# Tuning a minibinder against a Planctomycetaceae DUF1579 protein

The target is a DUF1579 domain-containing protein from a Planctomycetaceae bacterium.

Target sequence: MKMMRLLILAAFLLTSATGFSNASAEDLSGAWKGTWSNSNNRHTGPLRGRFIALNDSQYRAIFRGRFFGILPFRYAVVLDAAEQEDGSIRLRGSTFVSRLYGTFDYDATVRDGHFESTYTSSRFEGTFSMDRRSTRRK

Starting binder: DNSDLFVYMAMFMFSDYVEATDDLEEMQKKASMFLKALQKMEEKYELSEKTKKRISKFKSEIKENKNNFEALKEAFAEMKEALEKA

Co-folded model of the target and the binder:
Amino acid sequence: MKMMRLLILAAFLLTSATGFSNASAEDLSGAWKGTWSNSNNRHTGPLRGRFIALNDSQYRAIFRGRFFGILPFRYAVVLDAAEQEDGSIRLRGSTFVSRLYGTFDYDATVRDGHFESTYTSSRFEGTFSMDRRSTRRK
Amino acid sequence: DNSDLFVYMAMFMFSDYVEATDDLEEMQKKASMFLKALQKMEEKYELSEKTKKRISKFKSEIKENKNNFEALKEAFAEMKEALEKA
Repeated sequence: MKMMRLLILAAFLLTSATGFSNASAEDLSGAWKGTWSNSNNRHTGPLRGRFIALNDSQYRAIFRGRFFGILPFRYAVVLDAAEQEDGSIRLRGSTFVSRLYGTFDYDATVRDGHFESTYTSSRFEGTFSMDRRSTRRK
Repeated sequence: DNSDLFVYMAMFMFSDYVEATDDLEEMQKKASMFLKALQKMEEKYELSEKTKKRISKFKSEIKENKNNFEALKEAFAEMKEALEKA
């Protein structure tokens, strides 16, 4: 029992240097492009994003978009990241807008270069849906 | 119902977008963009009479100060503060 656990740990350490550190994890870098939607009023619009690593478990997400096809918005939210058993990354965080508009809660998944999030508050709910733009495209 | 509040949130978030603006030409472009958006909101959504009056006030304030960077910056800041209380 103990000897098997030590061998598994040692084998795990040997393989981590060759295979894991980077290639199997979802890549949050680069520019992200997609749409936002609001379920309450059926509004949608363009959305762009970037994720800046703050540490091993947190990202600053920067979102840009447009209301009504015209009115740009830009804001940031800190998202707590957790790698899931299936290799996806779950991202969760909140931002307080004001006493009137409340706190917006985000619950997102990144898998295969796709970011999908719900957002919810006391008044509004909807989704963010984005794909990472290819960095190897020439 | 939710249209008034959503429009207010969009205007509020735009005022945050404007805060980083540091020259008159850029501010004028954003002010023009905002006036166009207010026109569309009034045409597309059933807004309350109270909301329509507020929008009319904001439009007038922005138009009056169209060529004055500091006055435009103050107008958006005052709008942001007012919208936090709506």

Every structure and binding effect described here is computed, not measured.

## Asparagine in place of Val7, proline in place of Ala10

With these two mutations in its first helix, is the binder predicted to become less sticky toward the target?

Result: Yes, less sticky. Ala10 sits against the target's Phe67 and Phe68, while proline keeps only Phe67. Position 7 trades a faint contact with the target's Phe68 for faint ones with Asn41 and Phe124. The binder shifts, and its Leu5 loses the target's Tyr101, Arg123 and Phe124 as its Phe6 gains contacts on that side. Proline may distort the helix, though neither mutation is tested alone.

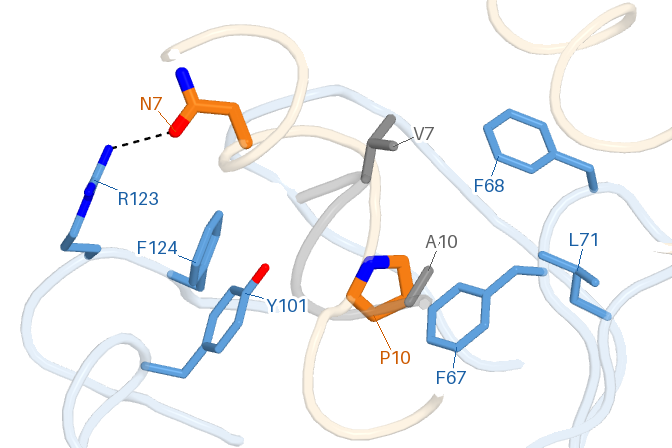
Pro10 and Asn7 near the target's Phe67, Phe68 and Phe124, with old side chains gray, new ones orange and target residues blue. Throughout, dashed lines are the polar contacts of just the one model drawn; the text counts only contacts that most of the models share.

## Glycine in place of Met13

Is this variant expected to bind less well than the working design, still the starting sequence?

Result: Yes, less well. Met13 reaches from the first helix to the target's Phe67, and without it the binder cannot be placed reliably. Glycine removes a nonpolar side chain and loosens helices, and either effect could contribute.

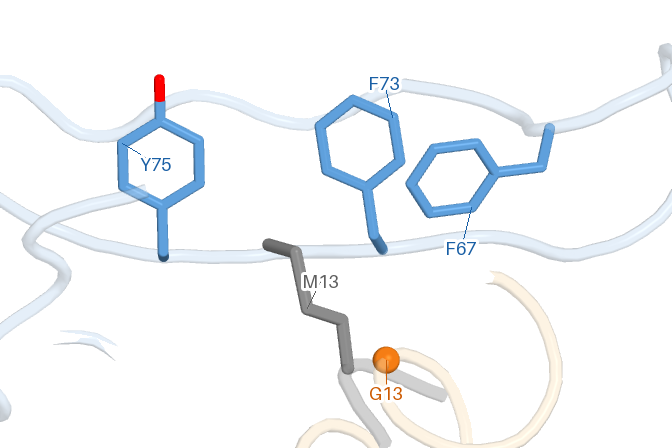
Glycine in place of Met13, beside the target's Phe67, Phe73 and Tyr75.

## Aspartate in place of Tyr17, isoleucine in place of Ala37

What is the likely effect of this pair?

Result: Likely a large loss in binding. Tyr17 rests on the target's Pro72, and Ala37, in the second helix, meets the target's Ile70 and Leu71. The variant has no dependable bound structure. A charge beside a nonpolar surface and extra bulk at a close contact are both plausible causes.

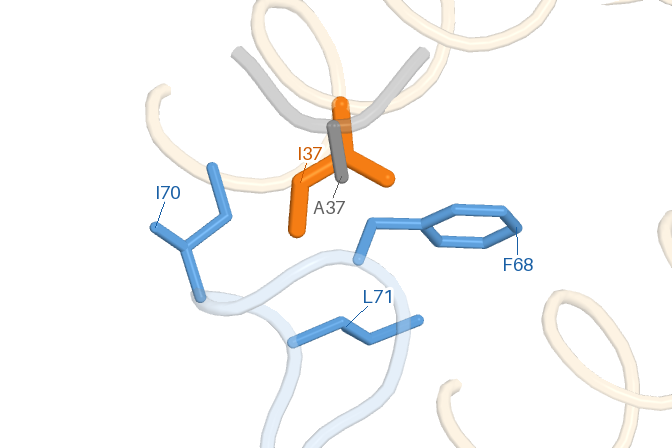
Isoleucine in place of Ala37, near the target's Phe68, Ile70 and Leu71.

## Tyrosine in place of Phe6

Does this mutation leave the predicted affinity intact?

Result: No, it drops sharply. Phe6 nestles among the target's Trp36, Asn41, His43, Phe67, Phe68 and Phe124. Tyrosine adds only a hydroxyl, yet no clear binding position emerges. That polar group may be hard to accommodate with the binder's neighbouring residues as they stand.

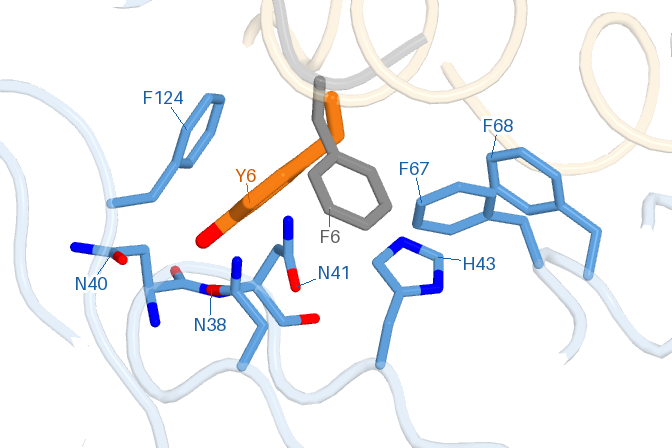
Tyrosine in place of Phe6, overlaid on the working design's pose near the target's Asn41, His43 and Phe67.

## Leucine in place of Ala37

Before ordering this variant, should we expect better or worse binding than from the working design?

Result: Much worse, by prediction. Alanine's lone methyl group already reaches the target's Ile70 and Leu71. With leucine the modelled complex is unreliable, which suggests too little room for a larger side chain, even a hydrophobic one.

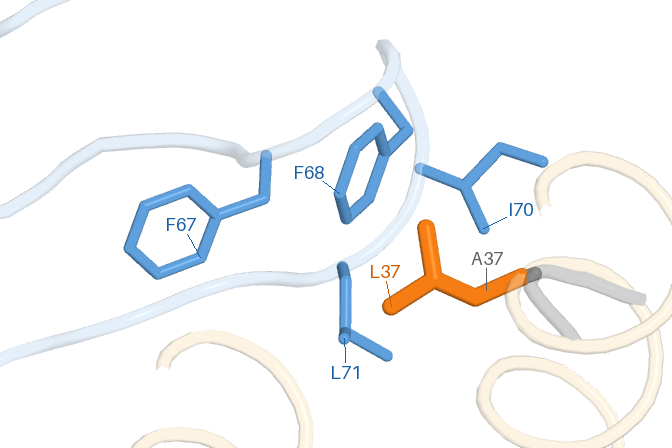
Leucine in place of Ala37, overlaid on the working design's pose beside the target's Ile70 and Leu71.

## Valine in place of Ala37

If we make this mutation, do we lose predicted affinity?

Result: Yes, it falls steeply. Valine is smaller than leucine, but it too leaves the binder's placement unresolved. It branches next to the backbone, which suits helices poorly and may crowd the target's Ile70 and Leu71.

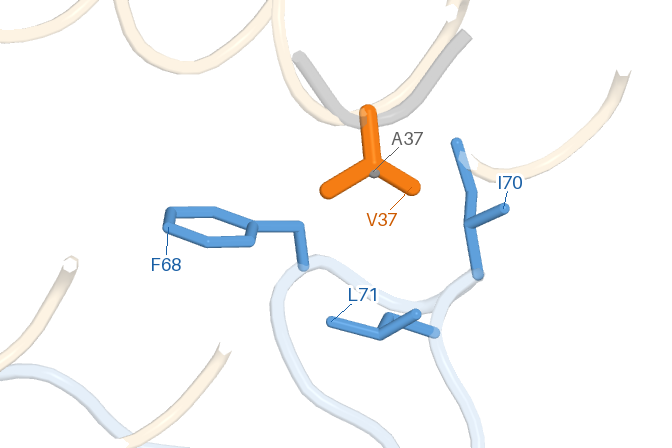
Valine in place of Ala37, facing the target's Phe68, Ile70 and Leu71.

## Alanine in place of Phe6, valine in place of Met9, isoleucine in place of Lys40 and Tyr45

Does this combination make the binder less sticky in the model?

Result: Yes, less sticky. Ala6 gives up the aromatic cluster and only grazes the target's Asn41 and His43. Val9 keeps the target's Tyr101 and Phe124 but misses Phe104. Ile40 retains the target's Ile70, and Ile45, in a loop, keeps Phe68 but loses the hydrogen bond to His43. Emptied space at 6 and 9 is a reasonable explanation, though the effects cannot be separated.

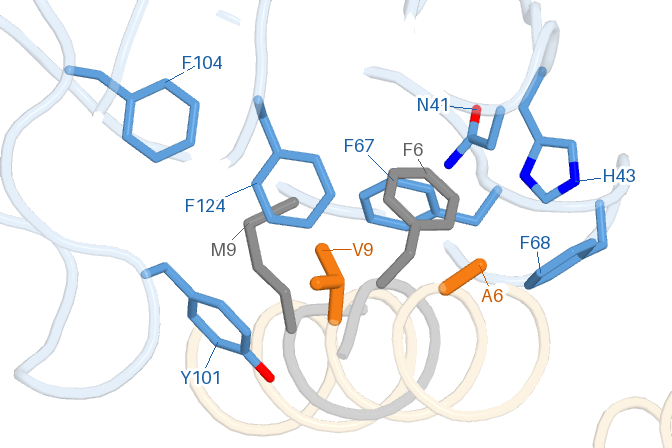
Alanine in place of Phe6 and valine in place of Met9, among the target's Phe67, Tyr101, Phe104 and Phe124.

## Tyrosine in place of Phe6 and Met9

Is the double tyrosine variant predicted to bind less well than the working design?

Result: No, it binds better, and becomes the working design. Tyr9 keeps methionine's contacts with the target's Tyr101, Phe104 and Phe124 and adds Phe67. Tyr6 loses only the target's Trp36, and the binder's Tyr17 gains Phe73. Since Tyr6 alone fares badly, the mutation at 9 makes the difference in this setting, perhaps by filling the aromatic patch and reseating its neighbour.

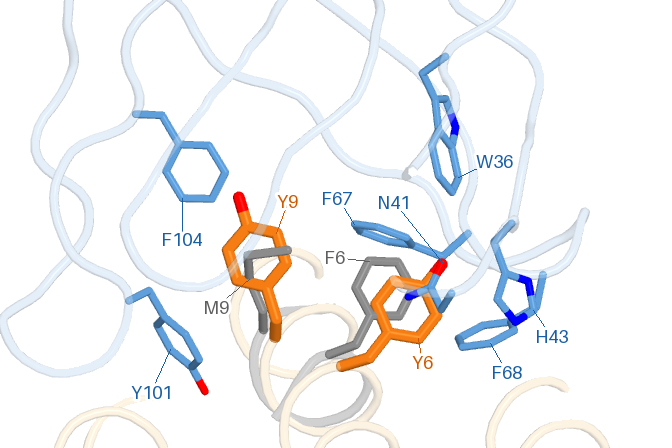
Tyrosines in place of Phe6 and Met9, among the target's Trp36, Phe67, Tyr101 and Phe104.

## Arginine in place of Tyr9

What is this mutation likely to do?

Result: Likely a large loss in binding. Tyr9 is surrounded by the target's Phe67, Tyr101, Phe104 and Phe124, and arginine yields no trustworthy complex. Arginine can pair with aromatic rings, but burying its charge here probably costs too much.

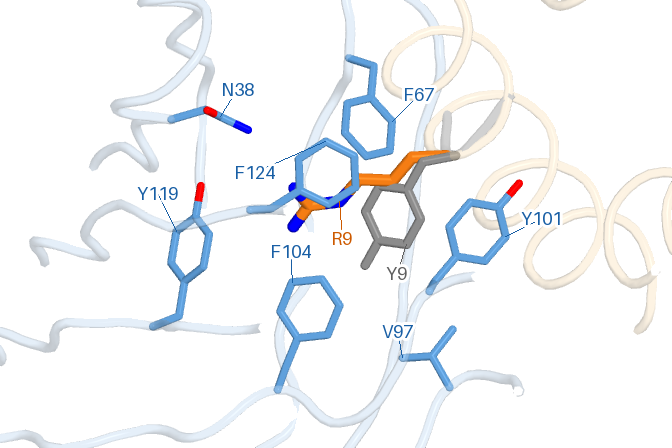
Arginine in place of Tyr9, overlaid on the working design's pose near the target's Phe67, Tyr101 and Phe104.

## Phenylalanine in place of Tyr17

Does the computed affinity survive this change intact?

Result: No, it drops. Phe17 stays on the target's Pro72 but loses Phe73, and the binder's Leu83 loses its backbone hydrogen bond to the target's Tyr101. The hydroxyl may help seat the ring, although it has no identified hydrogen bond to the target.

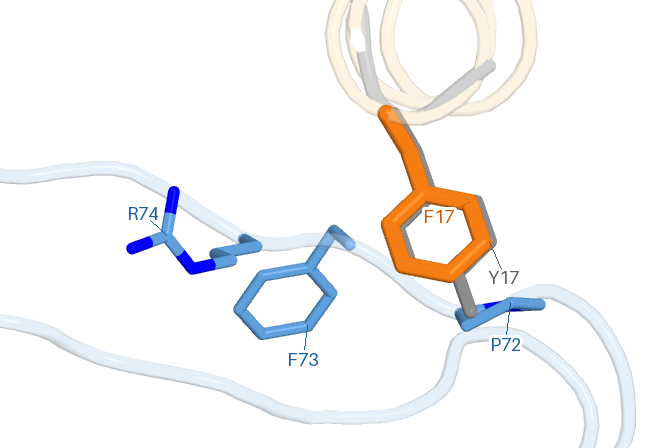
Phenylalanine in place of Tyr17, by the target's Pro72, Phe73 and Arg74.

## Isoleucine in place of Leu5, leucine in place of Phe12

If we order this variant, is the forecast better or worse binding?

Result: Much worse predicted binding, with no settled placement. Leu5 touches the target's Leu100, Tyr101, Arg123 and Phe124, while Phe12 lies against Val97 and Tyr101. Both replacements remain hydrophobic, so shape may be the issue, but this pair cannot show which mutation matters.

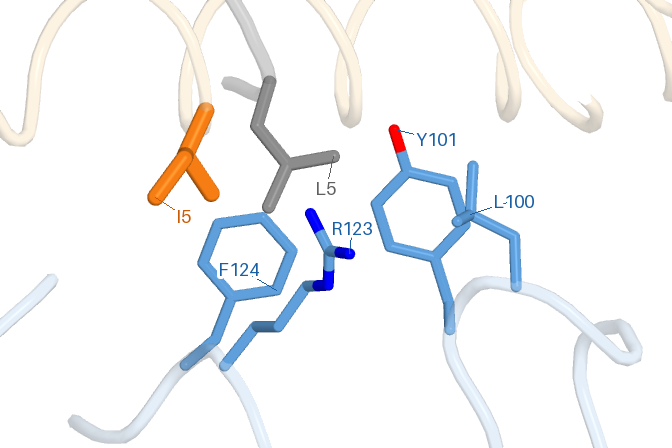
Isoleucine in place of Leu5, near the target's Leu100, Tyr101, Arg123 and Phe124.

## Glutamate in place of Tyr6, valine in place of Phe14, leucine in place of Phe34 and Glu84

Do these mutations cost us predicted affinity?

Result: Yes, a great deal, and the bound arrangement becomes uncertain. Glu6 brings charge to a largely aromatic site. The rings at 14 and 34, which both cover the target's Leu71, give way to smaller side chains, and Glu84, which touches the target's Ser98, turns nonpolar. Any of these could contribute.

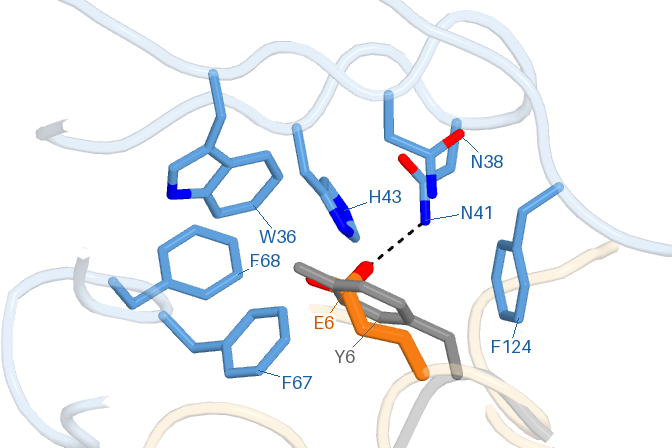
Glutamate in place of Tyr6, among the target's His43, Phe67, Phe68 and Phe124.

## Methionine in place of Ala37

With methionine here, is the binder expected to be less sticky?

Result: Yes, far less. Methionine is flexible and unbranched, yet it produces no convincing complex either. Together with leucine and valine, this points to size as the problem opposite the target's Ile70 and Leu71.

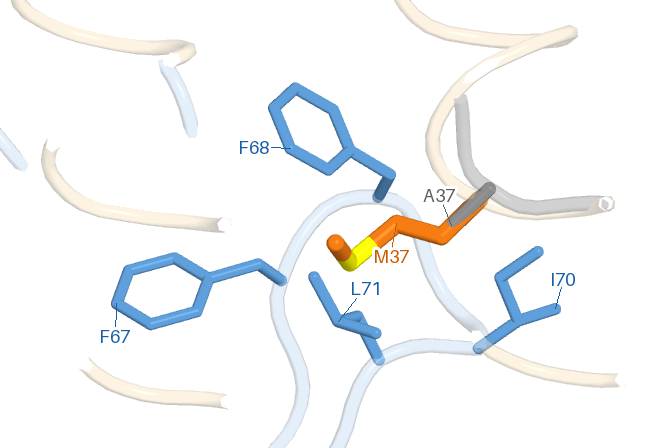
Methionine in place of Ala37, overlaid on the working design's pose beside the target's Ile70 and Leu71.

## Glycine in place of Ala10, serine in place of Tyr17, isoleucine in place of Ala37 and Leu83

Does this variant bind less well than the working design in the prediction?

Result: Yes, far less well, and its position is undetermined. Gly10 removes the methyl that meets the target's Phe67 and Phe68, and Ser17 removes the ring on Pro72 and Phe73. Ile83 alters a residue that makes a backbone hydrogen bond with the target's Tyr101. Ile37 might be enough to explain the loss, given how other enlargements there behave.

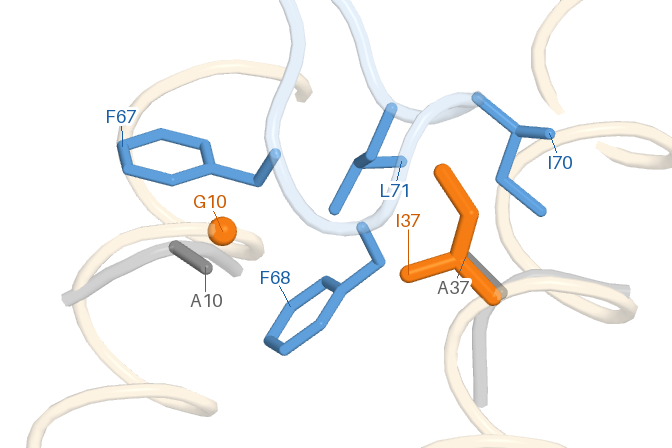
Isoleucine in place of Ala37 and glycine in place of Ala10, overlaid on the working design's pose near the target's Phe67, Phe68, Ile70 and Leu71.

## Isoleucine in place of Leu5 and Lys40, asparagine in place of Asp16, leucine in place of Tyr45

What is the likely effect of this set?

Result: Likely a large gain in binding, and this becomes the working design. Ile40 sits firmly against the target's Ile70, which lysine only brushes in the preceding design. Ile5 keeps leucine's partners, and position 16 has no stable target contact before or after. Leu45 holds the target's Phe68 but gives up His43 and its hydrogen bond, while the binder's Ala10 loses Phe68.

Better nonpolar packing at 40 may help, but no mutation is isolated, and Ile40 also appears in an earlier, weaker variant. Ile5's presence here makes Leu12 the likelier cause when those two are paired.

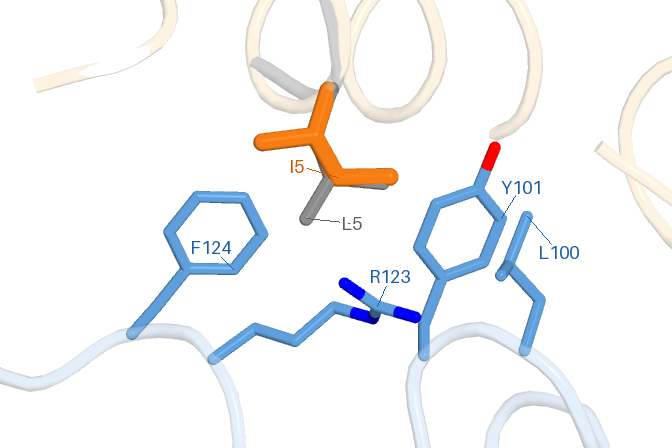
Isoleucine in place of Leu5, against the target's Leu100, Tyr101, Arg123 and Phe124.

## Tryptophan in place of Ala10, tyrosine in place of Met13, isoleucine in place of Lys36, serine in place of Leu83

Is modelled affinity intact after these mutations?

Result: No, it drops heavily, leaving no credible bound structure. Ala10 and Met13 both meet the target's Phe67, with Met13 also reaching Tyr75, so large rings could overcrowd them. Lys36 only skims the target's Ile70. Serine could disturb position 83's backbone hydrogen bond with the target's Tyr101, so the cause remains open.

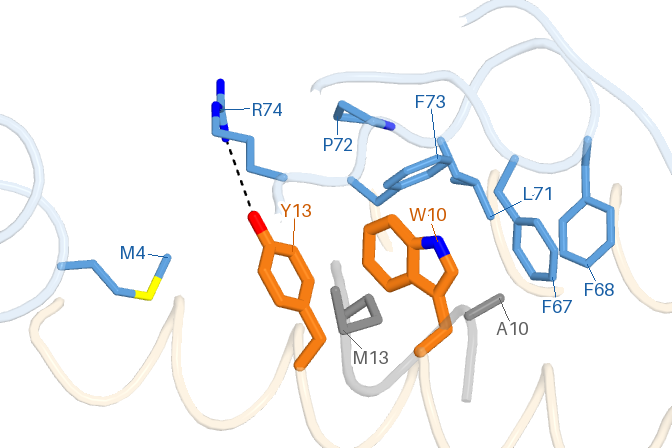
Tyrosine in place of Met13 and tryptophan in place of Ala10, near the target's Phe67, Leu71 and Phe73.

## Lysine in place of Met33

Would an order for this variant buy better or worse predicted binding?

Result: Better, and the mutation is carried forward. Position 33, in the second helix, moves from the target's Pro72 to Ile70, and the binder's Phe12 gains the target's Ser98. Lysine's carbon chain can lie along a nonpolar residue while its charge stays in water, though these small contact changes do not clearly explain the gain.

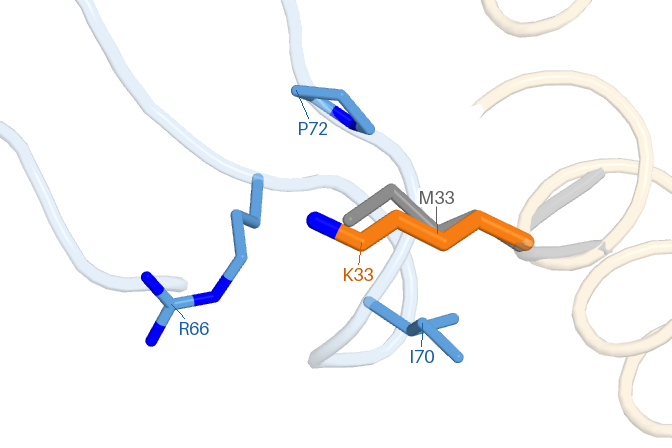
Lysine in place of Met33, near the target's Arg66, Ile70 and Pro72.

## Aspartate in place of Ser3, leucine in place of Ile5, phenylalanine in place of Tyr9, glycine in place of Ala37

If we make these changes, does computed affinity fall?

Result: Yes, it falls. Leu5 keeps side-chain contact only with the target's Arg123, Gly37 loosens against Leu71, and Asp3 just brushes His43. Phe9 retains tyrosine's partners. Backbone hydrogen bonds to the target's Tyr101 shift from binder positions 8 and 83 to 5 and 9. The binder's Tyr6 swaps the target's Phe124 for Trp36, and its Lys33 and Met41 add contacts. Thinner packing at 5 and 37 may outweigh those additions.

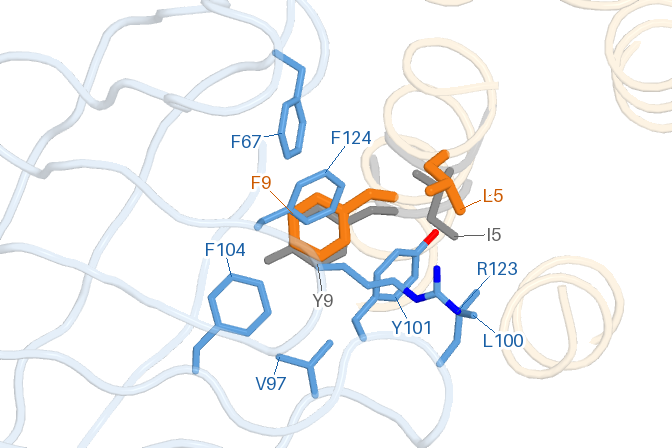
Phenylalanine in place of Tyr9 and leucine in place of Ile5, around the target's Tyr101, Arg123 and Phe124.

## What this target wants from a binder

The best design is the variant that introduces Lys33, and it also carries Ile5, Tyr6, Tyr9, Asn16, Ile40 and Leu45. Its interface is confidently modelled, and its predicted binding far exceeds the start's.

Final binder: DNSDIYVYYAMFMFSNYVEATDDLEEMQKKASKFLKALQIMEEKLELSEKTKKRISKFKSEIKENKNNFEALKEAFAEMKEALEKA

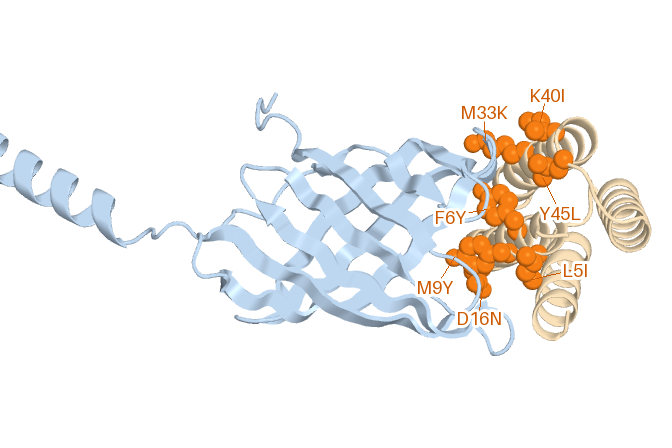
The final complex, with the target pale blue, the binder pale orange and mutated side chains as orange spheres.

The predictions favor a largely nonpolar face led by the binder's first helix. Tyr6 and Tyr9 work as a pair against the target's Phe67, Phe124 and neighbouring rings. Ile5 and Phe12 flank the target's Tyr101, which also makes backbone hydrogen bonds with the binder's Tyr8 and Leu83. Met13 covers the target's Phe67 and Tyr75, Phe14 and Phe34 cover Leu71, and tyrosine beats phenylalanine at 17, beside Pro72 and Phe73.

Further along the binder, the predictions favor lysine at 33 beside the target's Ile70, and nonpolar Ile40, Met41 and Leu45 around its Phe68. Alanine is the best-supported choice at 10 and especially at 37.

They argue against anything larger at 37, arginine at 9, glycine at 13 and Tyr6 alongside Met9. Proline or tryptophan at 10, charge at 6 or 17, and smaller replacements for the aromatic residues also look unfavorable, though that evidence comes only from combined mutations.